Editing a Nanobody Against a Winged Helix-Turn-Helix Regulator

The target is a winged helix-turn-helix transcriptional regulator from Micromonospora, possibly a single domain of it: MGCCCRWQHLPDRRRRPARVAGGAPPARRVPHDLPHRAVTAAPASIEEISELLRTIAHPARIRILQQLTRADACVTELSSSLQLSASHVSHQLRHLRHARLVRRYRQQGRMHYALTSVPAVSLVLDVLKHCR

The starting binder is a nanobody, numbered sequentially along its chain: QVQLVESGGGLVQAGGSLRLSCAASGSSGSIFRMGWYRQAPGKQRDFLAVIYSNGTTDYADSVKGRFTISRDNAKNTAYLQMNSLKVEDTAVYYCAARFESEDGRWYWGQGTQVTVSS

Structure prediction before any mutation:
């Protein structure tokens, strides 16, 4: 099992600007993430399910998602682990980010990718259980 | 401030069992995922098991069938039941967690030693 980055030391915390307590107005946040997803387990529409299925109906995307269920990763780690070129991996990650299944953040000069916690990820996790 | 504390490690004979616990305190929300990892001396840290808020689990092939991850949502605690332990399971075991209300931050415990003697 190829592990992303060495975890012996986490010499830098994942880059999180210290939450500016009490300073920043909420309007600076991207509102799409919070009001619609945090409140409810409302059933997804047929159109939303269709789009999710279309997004994940791609073998490389499924393999990337499988690895990200276990640990965050950068493009180099995914490329090596999956035997895909870095450009191919980056392309697939773009699709996953547009679908809000994956997000990215910078750490130690490298861009890392992680599963989001949007409700659709729960459905993705259920699908991945059948991939053996 | 979020803290993860592992417990339950120790010395056990090959073939034996141990149950590890990872208790989260100071959390700012419900747990999105908790995982167990281990690191033997001189080696890289390995993934063992993960459990998500919807109950989904996954395991490394090397421990599937022998290790079981579970959680107690009311206590913000995850458990790793380890059966049929082998000498190669000797390592420091770490838990890690990500919470729903955090912006992607993983929190790591300090680790607990598990030593399997033959």
């Amino acid at each position: 099992m190829g592990c992303c980055c060495r975890w012996q030391h986490l010499p830098d915390r994942r880059r999180r600007p210290a939450r500016v307590a009490g300073g920043a107005p909420p309007a600076r946040r991207v509102p799409h993430d919070l009001p619609h997803r945090a409140v409810t387990a409302a059933p997804a529409s047929i159109e939303e399910i269709s789009e999710l299925l279309r997004t994940i109906a791609h073998p490389a995307r499924i393999r990337i998602l499988q690895q990200l269920t276990r640990a965050d990763a950068c493009v180099t780690e995914l490329s090596s682990s999956l035997q895909l070129s870095a450009s191919h991996v980056s392309h697939q990650l773009r699709h996953l980010r547009h679908a809000r299944l994956v997000r990215r953040y910078r750490q130690q000069g490298r861009m890392h990718y992680a599963l989001t916690s949007v409700p659709a990820v729960s459905l993705v996790l259920d699908v991945l259980k059948h991939c053996r | 401030q979020v803290q993860l504390v592992e417990s339950g490690g120790g010395l056990v004979q090959a073939g034996g069992s141990l149950r590890l616990s990872c208790a989260a305190s100071g959390s700012s929300g419900s747990i999105f995922r908790m995982g167990w990892y281990r690191q033997a001396p001189g080696k890289q840290r390995d993934f063992l098991a993960v459990i998500y808020s919807n109950g989904t689990t996954d395991y490394a092939d090397s421990v599937k069938g022998r290790f079981t991850i579970s959680r107690d949502n009311a206590k913000n605690t995850a458990y790793l039941q380890m059966n049929s332990l082998k000498v190669e399971d000797t390592a420091v075991y770490y838990c890690a967690a990500r919470f729903e209300s955090e912006d992607g931050r993983w929190y790591w415990g300090q680790g607990t030693q598990v030593t399997v003697s033959s």

Nothing here is measured in a laboratory: structures and effects alike are computed predictions.

The first step, p.Arg33Tyr, likely disfavors complex formation relative to the starting design, our initial reference. In the binder's CDR1, Arg33 forms a salt bridge with target Asp72 and a hydrogen bond to the target's Leu68 backbone. Tyrosine lacks the charge for that bridge, and the variant has no reliable pose.

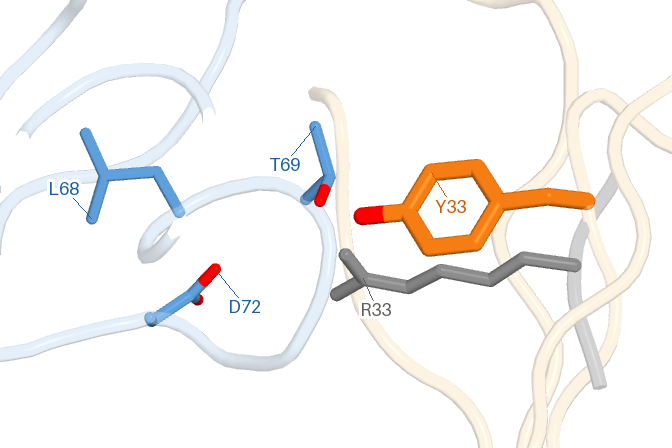
The p.Arg33Tyr site near target Leu68, Thr69 and Asp72, with the old side chain gray, the new one orange and target residues blue. Here and below, any dashes link polar atoms that lie close in one sampled model; the text counts only contacts that most of the models share.

The p.Tyr52Trp variant is predicted to bind about as well as the reference. In CDR2, Tyr52 lies against target Thr69 and Leu125 and hydrogen-bonds to the Thr69 backbone. Tryptophan, in a shifted pose, loses that bond but also reaches target Leu115, perhaps an even trade. Tyrosine stays.

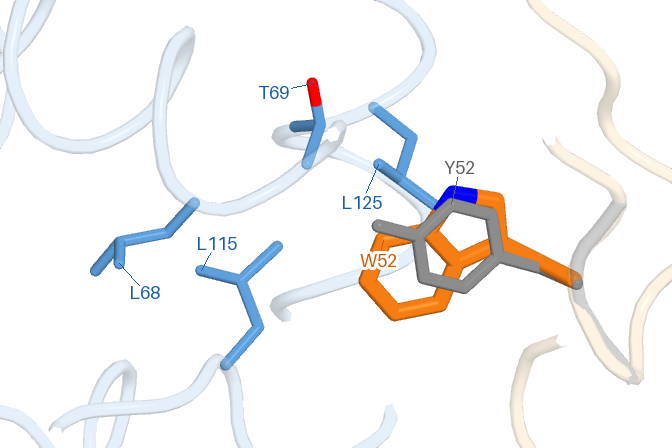
The p.Tyr52Trp site near target Thr69, Leu115 and Leu125, with the poses overlaid.

Carrying p.Thr56Ile/p.Trp106Gln, the modelled complex appears far more stable and becomes the reference. In CDR2, Ile56 keeps threonine's contact with target Leu125 and exchanges Lys129 for Asp126. In CDR3, Trp106 only grazes target Asp72, whereas Gln106 nestles against Ala71 and Asp72, bonding its side chain to the Asp72 backbone and its own backbone to target Asp72 and Tyr105. As the pose adjusts, binder Arg33 and Tyr37 reach Ala71, and binder Arg105 meets target Tyr105. A slimmer polar residue plausibly fits better here, but neither edit can be credited alone.

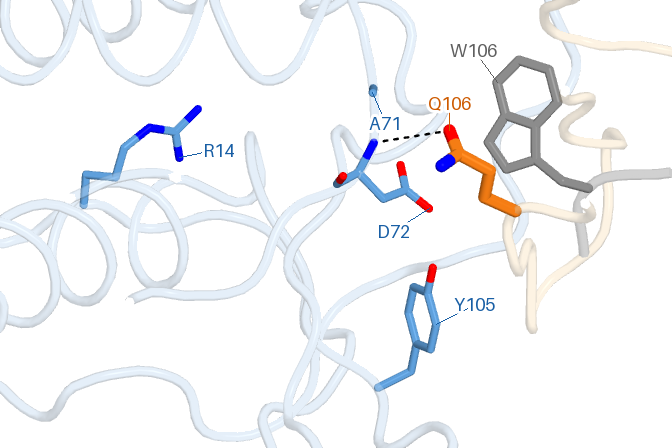
The p.Trp106Gln site near target Ala71, Asp72 and Tyr105.

With p.Arg33Ile, the binder is predicted to associate far less readily than the reference. No dependable pose emerges. A short hydrocarbon side chain can replace neither arginine's salt bridge to target Asp72 nor its bond to the Leu68 backbone, which probably explains the loss.

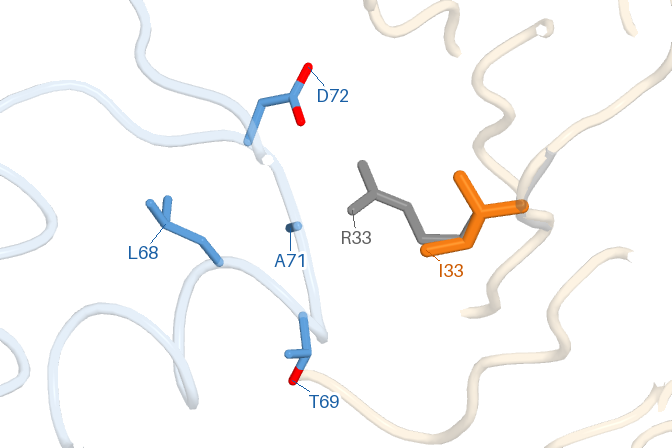
The p.Arg33Ile variant laid onto the reference pose, near target Leu68, Ala71 and Asp72.

The thing to know about p.Arg33Pro/p.Glu102Asp is that it greatly weakens the predicted interaction. The pose is again uncertain. Proline removes the polar partner of target Leu68 and Asp72, while Glu102 in CDR3 only brushes target Arg103 to begin with. The earlier steps make position 33 the likelier cause, although the pair does not separate them.

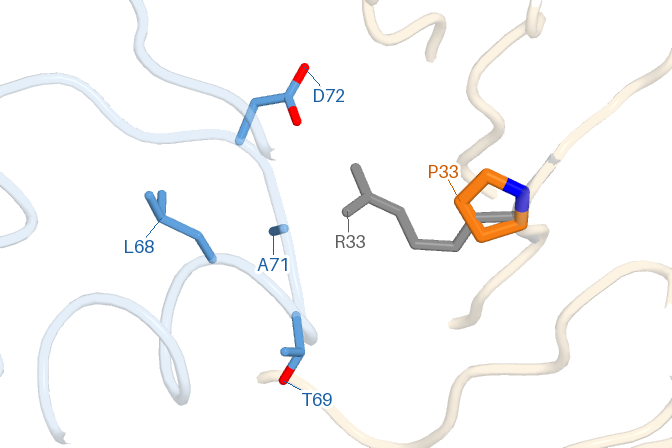
The p.Arg33Pro site laid onto the reference pose, near target Leu68, Ala71 and Asp72.

For p.Asp58Arg, the model expects binding to hold. Asp58 in CDR2 forms a salt bridge with target Arg70; arginine instead rests on target Leu125 in a shifted pose. The bridge therefore seems dispensable, or the new packing offsets it. The reference keeps aspartate.

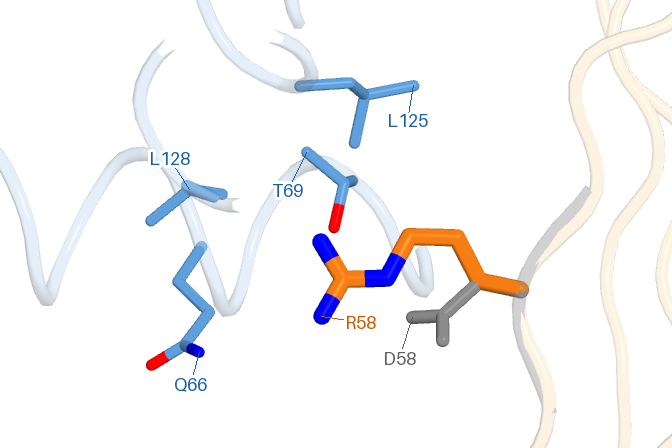
The p.Asp58Arg site near target Thr69 and Leu125, with the poses overlaid.

Next, p.Val50Ser/p.Ile56Leu likely disfavors complex formation strongly. In CDR2, Val50 scarcely meets target Thr69, and Ile56 lies on target Leu125 and Asp126. Serine is smaller and more polar than valine, and leucine branches differently from isoleucine. The variant has no trustworthy pose, and the contacts do not explain so large an effect.

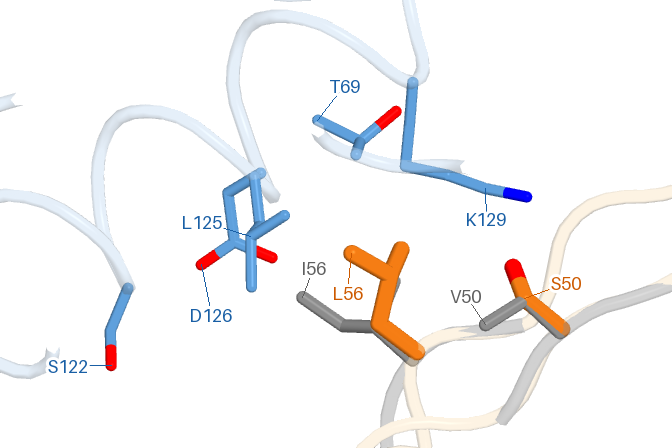
The p.Val50Ser/p.Ile56Leu variant laid onto the reference pose, near target Thr69, Leu125 and Asp126.

The p.Gly104Ser variant is predicted to be a stronger binder and becomes the reference. Both residues at this CDR3 position hydrogen-bond to target Arg103 through their backbone. The gain appears elsewhere: the pose shifts, and binder Arg98 forms a salt bridge with target Asp72. Serine, being less flexible than glycine, may steady the loop in that arrangement.

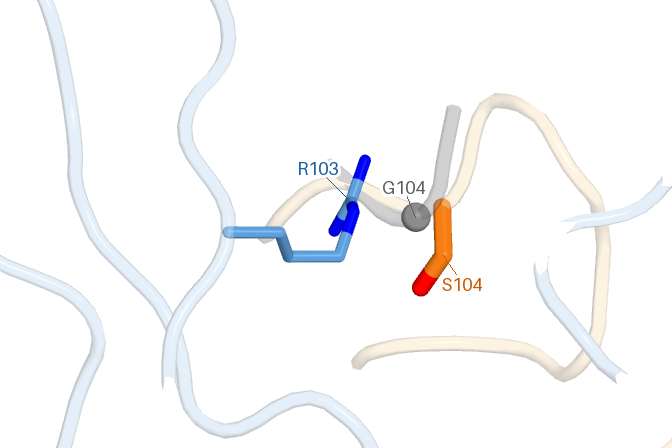
The p.Gly104Ser site near target Arg103, with the poses overlaid.

Carrying p.Glu102Asn, the modelled complex appears about as stable as the reference. Glutamate's glancing contact with target Arg103 gives way to no lasting contact as the pose moves, suggesting that this charge contributes little. The edit is not kept.

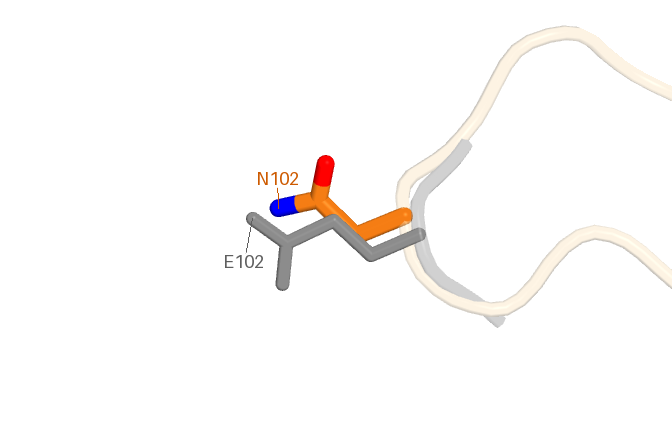
The p.Glu102Asn site with the poses overlaid and no target residue close enough to draw.

With p.Arg98Phe/p.Gln106Val, association is predicted to be far less favorable. Arg98 in CDR3 pairs with target Asp72 and hydrogen-bonds to the target's Leu115 backbone, despite the like charge of target Arg103 nearby. Phenylalanine only leans on Ala71 and Asp72. Val106 keeps a backbone bond to target Gln107 but loses glutamine's bonds to Asp72 and Tyr105. Either loss of polar contacts could matter, and both edits are discarded.

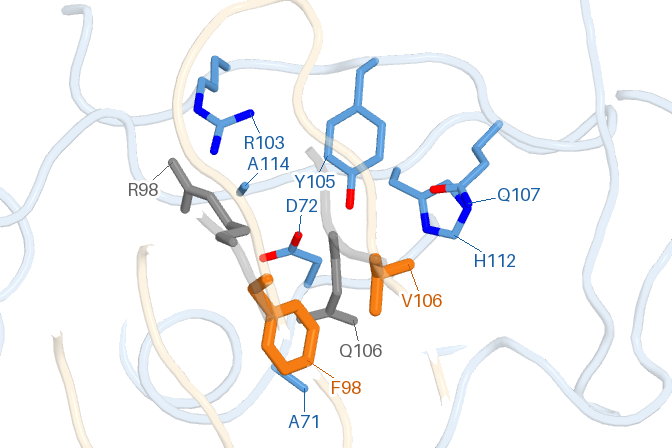
The p.Arg98Phe/p.Gln106Val sites near target Ala71, Asp72, Arg103, Tyr105 and Gln107.

The effect of p.Phe32Asn/p.Gln106Val is to weaken the predicted interaction greatly. Phe32 in CDR1 covers target Ser117 and Val118, whereas the smaller asparagine hardly reaches Ser117. Val106 merely skims target Asp72 and Tyr105, and the packing that binder Arg33, Tyr37 and Arg105 gained in the third step disappears. Valine is common to this step and the previous one, which makes it suspect without isolating it.

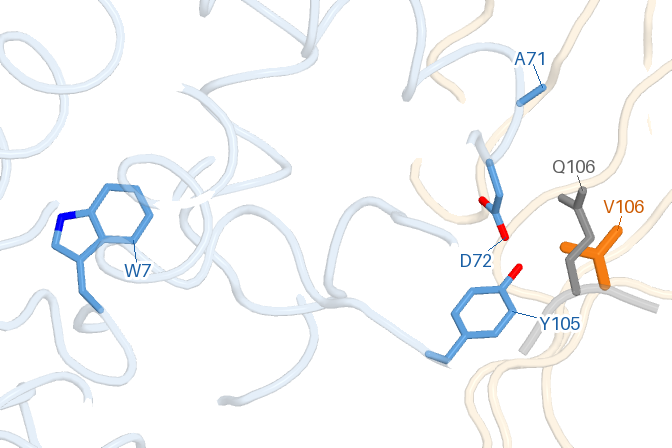
The p.Gln106Val site near target Ala71, Asp72 and Tyr105.

For p.Ile56Ala/p.Arg98Lys, the model expects binding to fall. Ile56, which in the current reference rests on target Ser122, shrinks to an alanine that just reaches Leu125. Lysine preserves the salt bridge with target Asp72 but loses the bond to the Leu115 backbone. Reduced packing, the missing bond or both may be responsible.

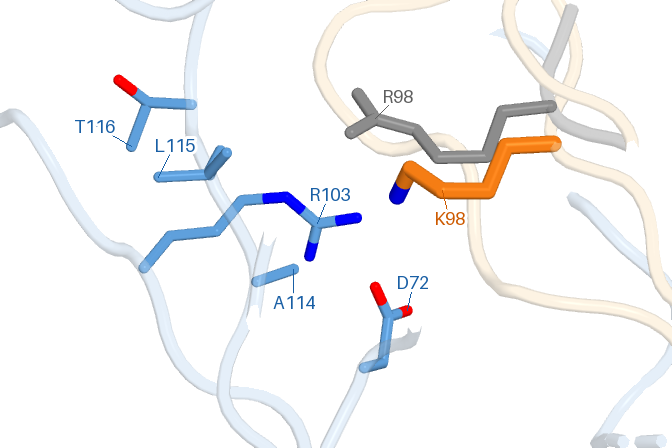
The p.Arg98Lys site near target Asp72, Arg103 and Leu115.

On its own, p.Arg98Glu likely disfavors complex formation strongly. No convincing pose is found. Glutamate might seem a good partner for target Arg103, but it would bring a negative charge toward Asp72 and cannot donate a hydrogen bond to the Leu115 backbone. Those partners appear to matter more than the nearby like charge.

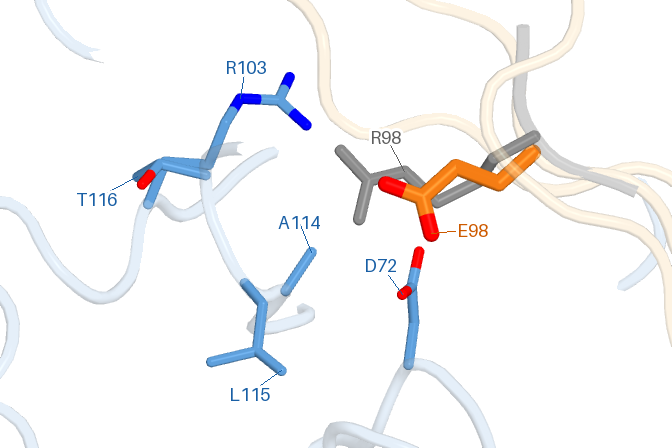
The p.Arg98Glu variant laid onto the reference pose, near target Asp72, Arg103 and Leu115.

The p.Arg98Glu/p.Tyr107Asp variant is predicted to be a far weaker binder than the reference. Tyr107 in CDR3 originally has only a light contact with target Val20. In the shifted pose neither new carboxylate holds a steady target contact, and binder Tyr37 leaves target Ala71. The second edit offers no evident rescue of the first.

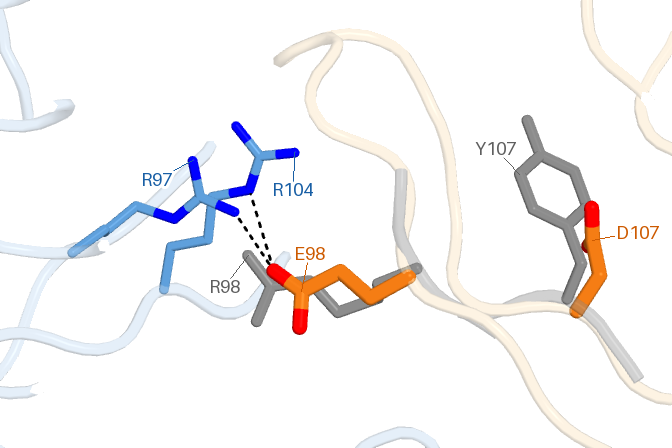
The p.Arg98Glu/p.Tyr107Asp sites and target Arg97 and Arg104, with the poses overlaid.

Carrying p.Arg33Lys, the modelled complex appears less stable than the reference. Lysine retains the salt bridge with target Asp72 but loses the Leu68 backbone bond and the Ala71 packing. Positive charge alone thus seems insufficient; arginine's broad guanidinium group can serve several partners at once.

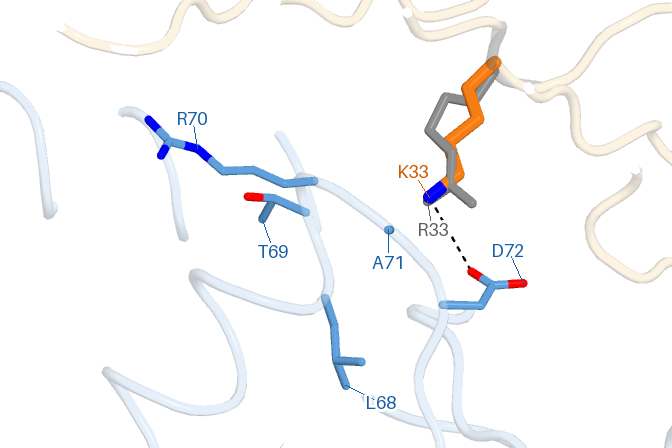
The p.Arg33Lys site near target Leu68, Ala71 and Asp72.

With p.Tyr52Val/p.Arg98Tyr, the binder is predicted to associate far less readily. Val52 touches target Leu125, giving up tyrosine's bond to the Thr69 backbone and its current contact with Val121. Tyr98 hydrogen-bonds to target Arg103 and the Leu115 backbone and lies against Ala114 and Leu115, but no longer pairs with Asp72. The new contacts apparently cannot cover the combined losses.

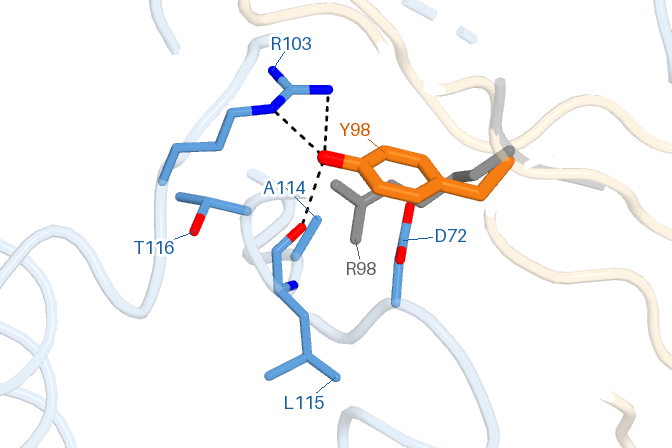
The p.Arg98Tyr site near target Asp72, Arg103, Ala114 and Leu115, with the poses overlaid.

The best design is therefore p.Thr56Ile/p.Gly104Ser/p.Trp106Gln, which has a confidently modelled interface and is predicted to bind far better than the starting nanobody.

Its sequence is: QVQLVESGGGLVQAGGSLRLSCAASGSSGSIFRMGWYRQAPGKQRDFLAVIYSNGITDYADSVKGRFTISRDNAKNTAYLQMNSLKVEDTAVYYCAARFESEDSRQYWGQGTQVTVSS

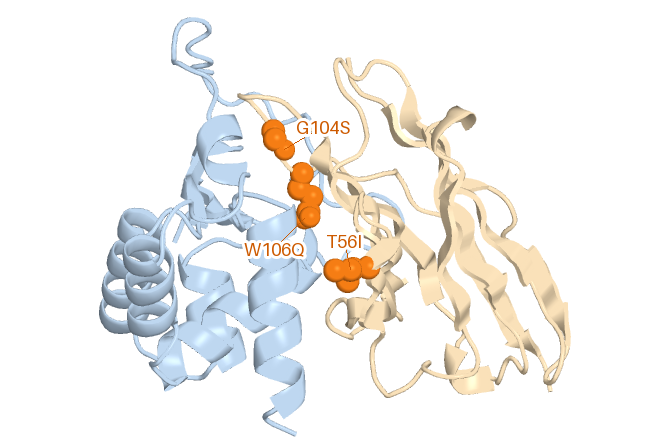
The final complex, with the target pale blue, the binder pale orange and the changed side chains as orange spheres.

For this target, the predictions favor a binder that surrounds the Ala71 and Asp72 loop with polar partners. Arginine is preferred at binder positions 33 and 98, where it pairs with target Asp72 while bonding to the backbone of Leu68 or Leu115, respectively. Glutamine at binder position 106 adds hydrogen bonds, and serine at 104 may steady CDR3. Against the adjoining target surface, the favored design places bulky side chains: Phe32 on Ser117 and Val118, Tyr52 by Thr69 and Val121, and Ile56 on Ser122. The evidence for reducing those three, or replacing Gln106, comes only from paired edits.

Binder positions 58 and 102 appear tolerant of the changes tried, and 52 accepts tryptophan. The predictions argue against replacing either key arginine, even with lysine, against an acid at 98, and more tentatively against small residues at 32, 52 and 56 or valine at 106.